Designing a minibinder against a SnoaL-like domain-containing protein

The target is a SnoaL-like domain-containing protein from Actinomycetes.

Target sequence, possibly a single domain: MDEKSVTELVGRYIAIWNESDDRARRALLDDVFTPGATYVDPNTAAEGAPAIDRYIAAAQRNFGGMSFTFGEVLTHHDAVHFAWQVGPAGGAPVVGGFDVAWLDGGRIARLYGFFTGC

Starting binder sequence: RAVLERFRAAPDDPDVRAYLERVEAQLDRAERRGPSSSQIIVIVFQVVGDLGPDPRYTDRAFDAAVAILRDFGVYTPELEEILRAQAERLAAEN

This is the structural model for those sequences.
């Protein structure tokens, strides 16, 4: 994939975290992730869409009223790195980090999330 | 154990006590790995998110969350205000 297409994919990934409608969120997730995808961060290791969806829904409750955004996207072949943040809309970020992902067929097969200092 | 001490009074519900013991273990694991500020913040928002809807625990969960932020050196007044707004939202929704 070219850099523009990868950036668009990251944008759709972040849109999952901002989508509060359960049905719409799951449809986005199925479009973005491969069926057997894994998601790992310091708090969870989830395999498959139902587990990833449940984790994201819980995070939305914990950060209610906040929005997720992403920053610089770097890509090399099927490897992707991008920064992300969450916080009140128009306000300072509360939490930030970066993800490293491996792509398969234009979808995320494996994603590893890291939290950083603010 | 440290999380339970910050809860000000022992939880009446044994399921809540067991939950707080799991949070304590989560914080211990984070501390051993050298936690980022964001990791601690996520954990305290999780505590408020999980306990805040229950009016028996809303205020105590908020107070414990703030105390944890202070213990890990990540407290700011801005973060306390955001966390208070989350606790108030959760209580109002239930």
């Amino acid at each position: 994939m070219d850099e523009k297409s990868v950036t668009e994919l990251v944008g759709r990934y972040i849109a999952i975290w901002n989508e509060s409608d359960d049905r719409a969120r799951r449809a986005l997730l199925d479009d973005v992730f491969t069926p057997g995808a894994t998601y790992v961060d310091p708090n969870t290791a989830a395999e498959g869409a139902p587990a990833i969806d449940r984790y994201i829904a819980a995070a939305q409750r914990n950060f209610g009223g906040m929005s997720f955004t992403f920053g610089e996207v770097l890509t090399h072949h099927d490897a992707v790195h991008f920064a992300w943040q969450v916080g009140p809309a128009g306000g300072a970020p509360v939490v930030g980090g970066f993800d490293v992902a491996w792509l398969d067929g234009g979808r995320i097969a494996r994603l590893y999330g890291f939290f950083t200092g603010c | 154990r440290a999380v339970l001490e910050r809860f000000r009074a022992a939880p009446d519900d044994p399921d809540v006590r067991a939950y707080l013991e799991r949070v304590e273990a989560q914080l211990d694991r984070a501390e051993r790995r050298g936690p980022s500020s964001s990791q601690i913040i996520v954990i305290v928002f999780q505590v408020v998110g999980d306990l805040g809807p229950d009016p028996r625990y809303t205020d105590r969960a908020f107070d414990a969350a703030v105390a944890i932020l202070r213990d890990f050196g990540v407290y700011t007044p801005e973060l306390e205000e955001i966390l208070r707004a989350q606790a108030e939202r959760l209580a109002a929704e239930n």

Every verdict on binding comes from a predicted interface: structures and outcomes alike are computed, not measured.

1. Ser37Val/Asp50Tyr/Gln86Tyr is predicted to be very harmful relative to the starting binder, our initial baseline. In that design, binder Asp50 forms a salt bridge with target Arg61, binder Gln86 hydrogen-bonds to the backbone of target Gly64, and binder Ser37 grazes the target's C-terminal tail. The candidate cannot be placed reliably on the target. Losing polar links may contribute, but no single mutation can be blamed, and the baseline stays.

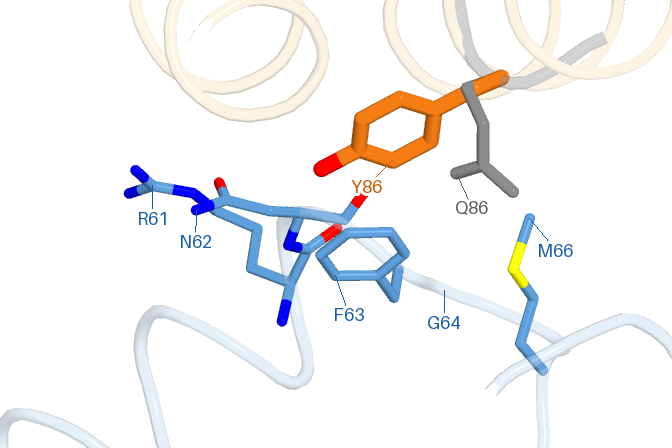
Gln86Tyr is overlaid on the baseline pose, with the old side chain in gray, the new one in orange, and target residues including Arg61, Gly64 and Met66 in blue. Each close-up shows one of several predicted models, with close polar atoms joined by dashes; the text goes by what most predictions agree on, which may be fewer bonds.

2. With Ser36Pro/Phe62Tyr, the modelled interface improves. Binder Ser36, in the loop before helix 3, hydrogen-bonds to the backbone of target Phe115 and rests against target Thr116. Proline gives up that bond and lies against both residues, while binder Ser38 gains a backbone-to-backbone hydrogen bond with target Thr116. Position 62, in binder helix 4, makes no lasting contact either way. A stiffer loop is a plausible explanation, though the mutations are not separated. Both enter the baseline.

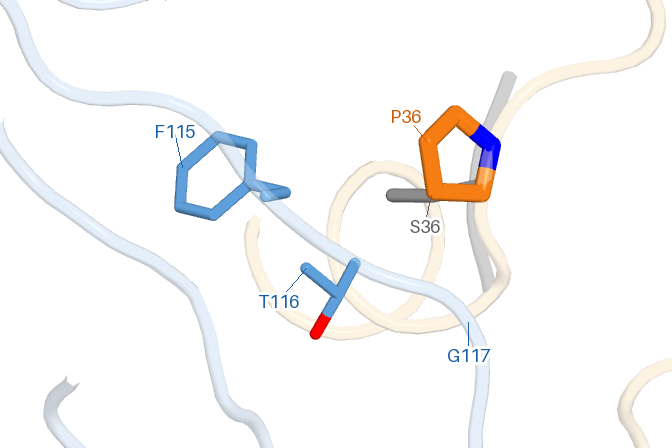
Ser36Pro is shown beside target Phe115, Thr116 and Gly117.

3. Gln26Met/Pro36Ala makes the modelled interface deteriorate sharply, and the candidate is dropped. Gln26, in binder helix 2, hydrogen-bonds to target Asn43, a role for which methionine lacks the amide. Alanine removes the ring that binder Pro36 sets against target Phe115 and Thr116. Either loss could matter, but no trustworthy binding arrangement emerges to help tell them apart.

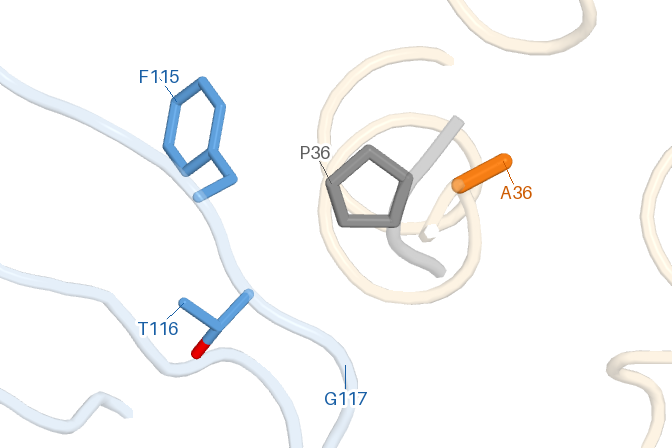
Pro36Ala appears with target Phe115, Thr116 and Gly117.

4. Ala10Ser/Pro36Ser is predicted to be harmful and is not kept. Binder Ser36 recovers its hydrogen bond to the backbone of target Phe115 but loses proline's packing against that residue. New contacts of binder Phe45 with target Asn62 and binder Gln86 with target Gly64 do not compensate. Since binder loop position 10 has no consistent target contact and Tyr62 is still present, the result suggests that proline suits position 36 better than a hydrogen-bond donor.

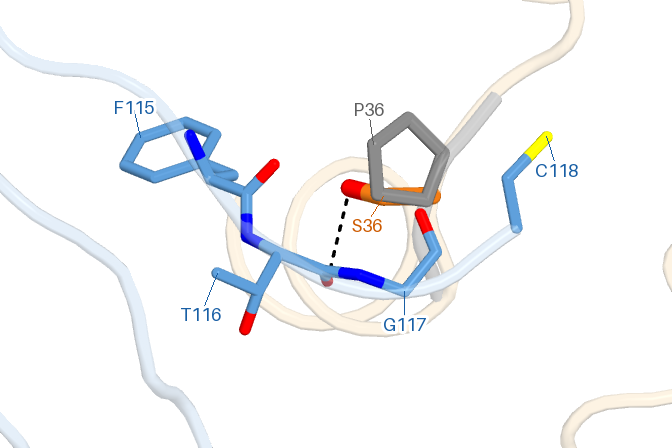
Pro36Ser is drawn next to target Phe115 through Cys118.

5. Glu78Arg is predicted to be harmless, leaving the design about level with the baseline. Glu78, in binder helix 5, has no stable partner on the target, whereas arginine reaches target Ala92, lying against it and hydrogen-bonding to its backbone. Binder Phe45 also picks up target Asn62. Perhaps the cost of ordering a long, flexible side chain offsets the added contacts. The baseline keeps glutamate.

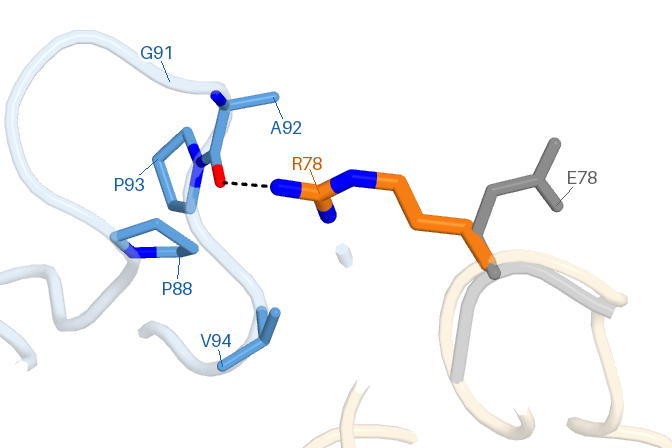
Glu78Arg is shown near target Pro88 and Gly91 through Val94.

6. Under Phe45Ile/Leu90Phe, the modelled interface deteriorates greatly. Phe45, in binder helix 3, fits against a hydrophobic patch of target Phe63, Met66 and Val94, while isoleucine reaches only target Asn62 and Phe63. Binder position 90 loses its light touch on target Arg61. Among hydrogen bonds to the target backbone, binder Gln86 gains one to Asn62 and binder Ser37 loses one to Cys118. Poorer coverage of the patch is a likely contributor, though it is not isolated. Neither mutation is kept.

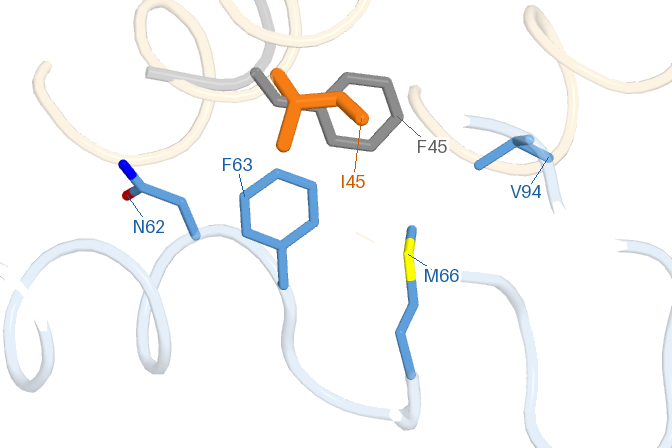
Phe45Ile is shown among target Asn62, Phe63, Met66 and Val94.

7. Ile41Thr is predicted to be very harmful, so the baseline stands. Ile41, in binder helix 3, makes a nonpolar contact with target Val95, and the threonine candidate finds no dependable docked position. Threonine is also branched, but smaller and more polar. With only the small Val42 beside it, this binder may have little hydrophobic contact to spare.

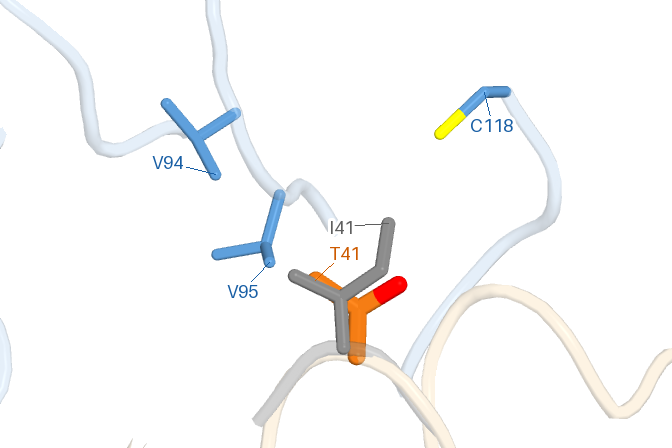
Ile41Thr is superimposed on the baseline pose near target Val94, Val95 and Cys118.

8. Phe45Gln/Arg89Met causes a steep deterioration of the modelled interface and is discarded. Glutamine puts a polar amide where the binder's aromatic ring meets target Phe63, Met66 and Val94. Arg89, in binder helix 5, leans on target Gly64 and hydrogen-bonds to the backbone of target Arg61, which a methionine side chain cannot be expected to do. Both look like chemical mismatches, but the predicted complex is too uncertain to inspect.

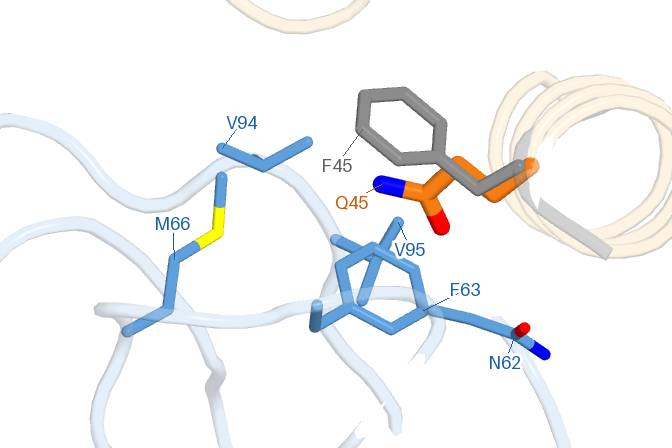
Phe45Gln is laid over the baseline pose with target Phe63, Met66 and Val94.

9. Ile41Thr/Val42Trp/Glu78Arg is predicted to be helpful, and all three mutations join the baseline. Val42, in binder helix 3, touches only target Val95 and Phe115. Tryptophan reaches a largely aromatic pocket of target Trp17, Tyr55, Ala59, Phe63, Phe68, Trp84 and Phe115, and hydrogen-bonds to Tyr55. Its broad ring with one NH group suits such a site. Binder Thr41 still meets target Val95, binder Arg78 bonds to the backbone of target Ala92, and binder Phe45 gains target Asn62. Taken singly, Ile41Thr is predicted to be very harmful and Glu78Arg harmless, so tryptophan probably drives the gain and makes threonine tolerable.

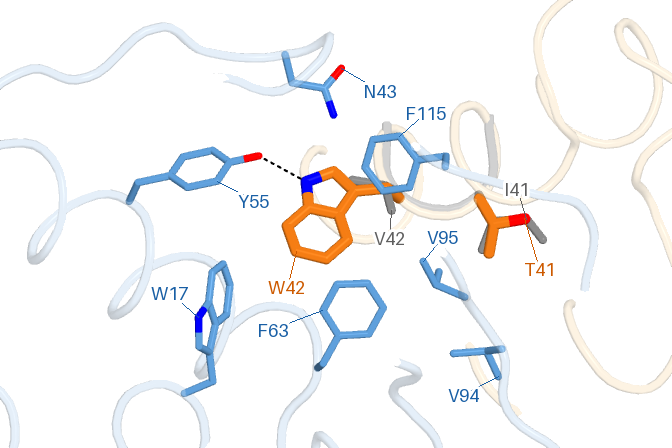
Val42Trp and Ile41Thr are shown with target residues including Trp17, Tyr55, Phe63, Val95 and Phe115.

10. Glu88Asp improves the modelled interface and is carried forward. The mutation shortens an acidic side chain in binder helix 5, and neither version holds a contact with the target. Nearby, binder Gln86 now settles against target Met66. A small adjustment of the helix is conceivable, but the contacts do not really explain the gain.

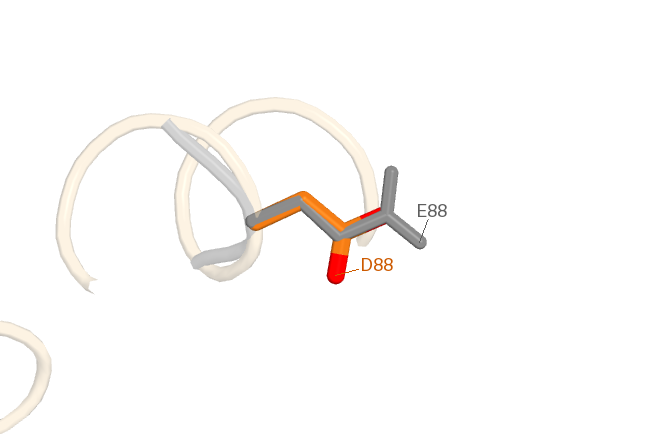
Glu88Asp is shown with no target residue near enough to draw.

11. For Gln26Leu/Ser37Gln/Trp42Ile, the predicted effect is very harmful, and the baseline is unchanged. The mutations replace the binder residues that hydrogen-bond to target Asn43, the Cys118 backbone and Tyr55, respectively. Isoleucine is also much too small to fill the aromatic pocket as tryptophan does. That may be the largest loss, but with three mutations and no credible bound structure, it remains an inference.

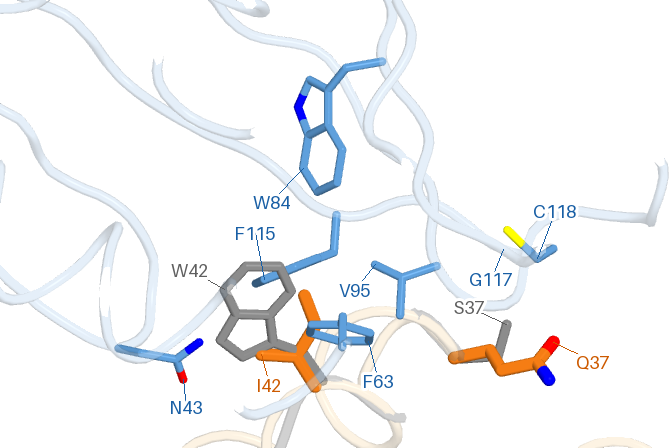
Trp42Ile and Ser37Gln are overlaid on the baseline pose near target Phe63, Trp84, Phe115 and Cys118.

12. With Ile43Ala/Gln86Val, the modelled interface deteriorates severely, and both mutations are set aside. Ile43, in binder helix 3, only brushes target Asn43. Binder Gln86 bonds to the backbone of target Gly64 and rests on target Met66, and valine has neither its reach nor its amide. The binder's placement becomes uncertain, so the share of each mutation is unknown.

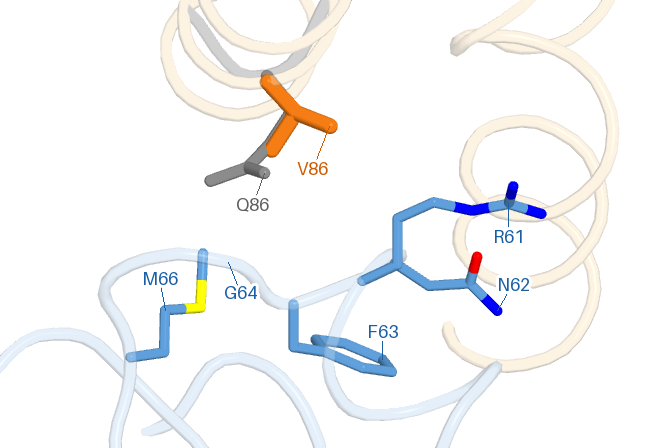
Gln86Val is placed on the baseline pose beside target Arg61 through Gly64 and Met66.

13. Ile43Leu is predicted to be very harmful and is not adopted. The faint contact of binder position 43 with target Asn43 disappears, as does the hydrogen bond from binder Gln26 to the same residue. Isoleucine and leucine differ only in branching, so the shape of Ile43 may help position its neighbors. A residue with little direct contact can still matter greatly.

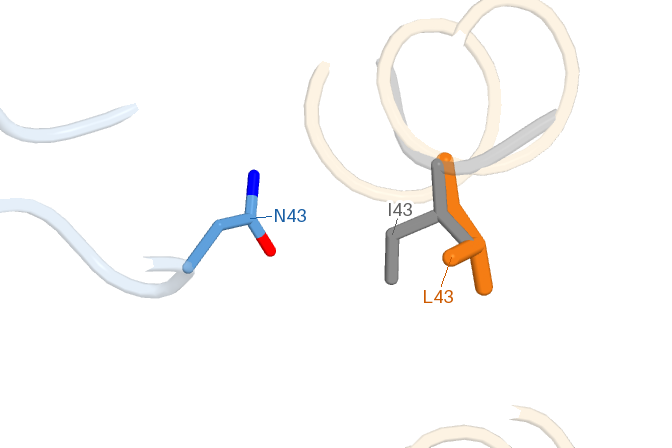
Binder mutation Ile43Leu is drawn with target Asn43.

14. Ile43Tyr/Arg89Ala leaves the modelled interface far worse than the baseline, which is retained. Tyrosine puts a bulky ring at the shape-sensitive binder position beside target Asn43. Alanine removes the long side chain with which binder Arg89 reaches target Gly64 and the Arg61 backbone. Either could explain why the candidate has no well-defined place on the target.

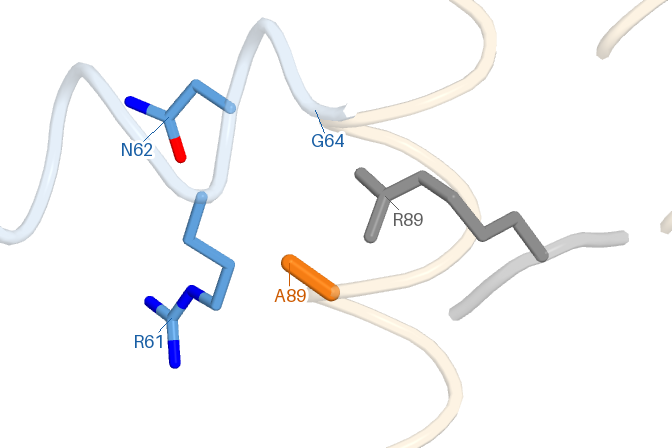
Arg89Ala is superimposed on the baseline pose with target Arg61, Asn62 and Gly64.

15. Thr41Val/Trp42Tyr/Asp63Arg is predicted to be strongly harmful and is dropped. Binder Tyr42 keeps a hydrogen bond to target Tyr55 and touches target Asn43, Phe63, Val95 and Phe115, but the packing against target Trp17, Tyr55, Ala59, Phe68 and Trp84 is gone. Binder Val41 meets target Val94 as well as Val95, and binder position 63 has no regular contact before or after. Although no mutation is isolated, the pattern suggests that the hydrogen bond cannot substitute for filling the pocket.

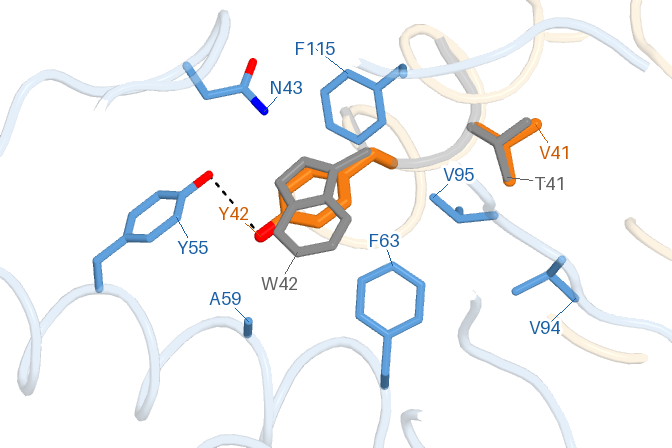
Trp42Tyr and Thr41Val appear with target residues including Tyr55, Phe63, Val94, Val95 and Phe115.

16. Asp50Tyr leaves the modelled interface about as good as before. Asp50, in binder helix 3, gives up its salt bridge with target Arg61, and tyrosine merely skims target Arg61 and Asn62. The charge pair appears dispensable here, perhaps because water competes for it. This hints that the other mutations account for candidate 1, although its baseline differs. Aspartate stays.

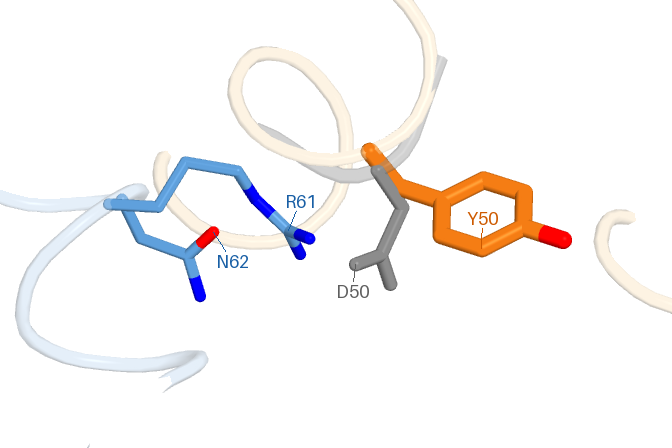
Asp50Tyr is shown beside target Arg61 and Asn62.

17. With Gly49Glu/Arg78Met/Gln86Ser, the modelled interface deteriorates drastically, and the baseline holds. The backbone of Gly49, in binder helix 3, hydrogen-bonds to target Arg61, a close approach that glutamate might obstruct. On binder helix 5, methionine lacks arginine's donor for the target Ala92 backbone, and serine may be too short to reach target Gly64 and Met66. No reliable complex is available to check these ideas.

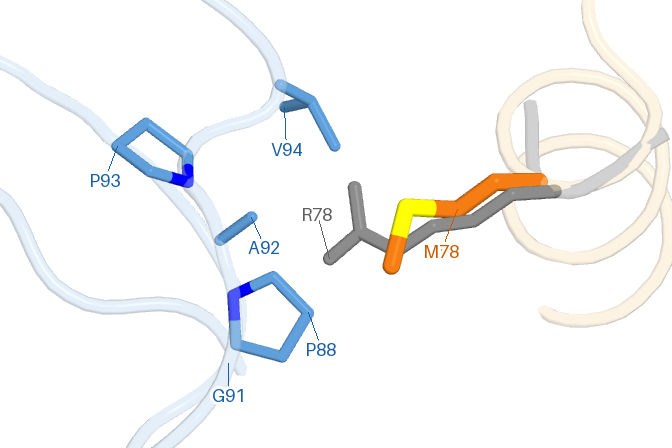
Arg78Met is laid over the baseline pose near target Pro88 and Gly91 through Val94.

18. Gly49Ser/Asp50Ile is predicted to be very harmful and is not carried forward. Both original binder residues engage target Arg61, and the candidate adopts no convincing binding mode. Since candidate 16 tolerates losing the salt bridge, that loss alone is an unlikely cause. A side chain at position 49 may crowd the target, or branched isoleucine may fit poorly at position 50.

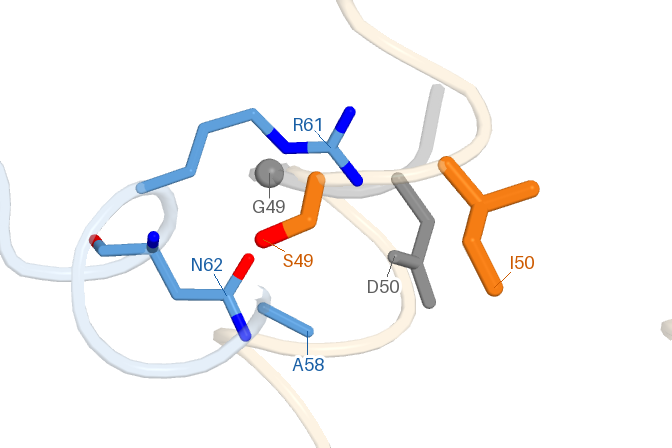
Gly49Ser and Asp50Ile are overlaid on the baseline pose with target Ala58, Arg61 and Asn62.

The best design is candidate 10, which carries Ser36Pro/Ile41Thr/Val42Trp/Phe62Tyr/Glu78Arg/Glu88Asp. Its interface is modelled with confidence and is predicted to be far better than that of the starting binder.

Final sequence: RAVLERFRAAPDDPDVRAYLERVEAQLDRAERRGPPSSQITWIVFQVVGDLGPDPRYTDRAYDAAVAILRDFGVYTPRLEEILRAQADRLAAEN

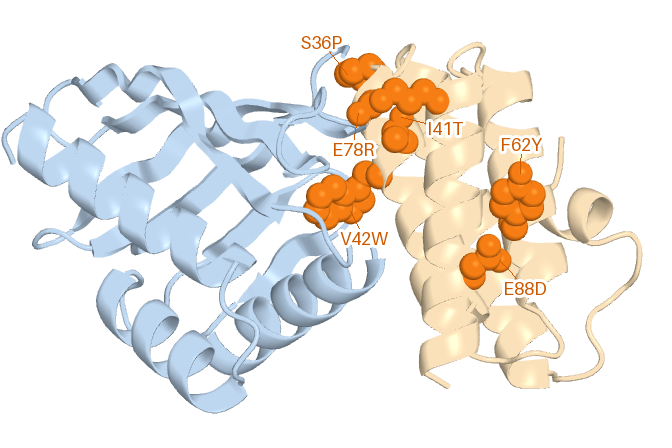
The whole final complex shows the target in pale blue and the binder in pale orange, with side chains that differ from the start as orange spheres.

The predictions favor a binder anchored by large aromatic side chains on helix 3: tryptophan at position 42 for the pocket around target Trp17, Tyr55 and Trp84, and phenylalanine at 45 for the patch of target Phe63, Met66 and Val94. Binder position 41 covers target Val95, with threonine tolerated only in designs that also have Trp42. Along target Phe115 to Cys118, the favored binder has proline at 36, small hydrogen-bonding serines at 37 and 38, and Gln39 against target Pro42 and Phe115.

Around this core, the predictions favor keeping polar links from binder Gln26 to target Asn43, and from binder Gln86 and Arg89 to the backbone of target Gly64 and Arg61, along with binder Gly49, though this evidence comes from combined mutations. Binder Asp88 is preferred for unclear reasons, while the contacts of binder Asp50 and Arg78 seem to add little. The changes to avoid, on these predictions, are smaller side chains at binder positions 42 and 45, shorter or nonpolar replacements for the hydrogen-bonding Gln26, Gln86 and Arg89, and even a conservative change of shape at Ile43.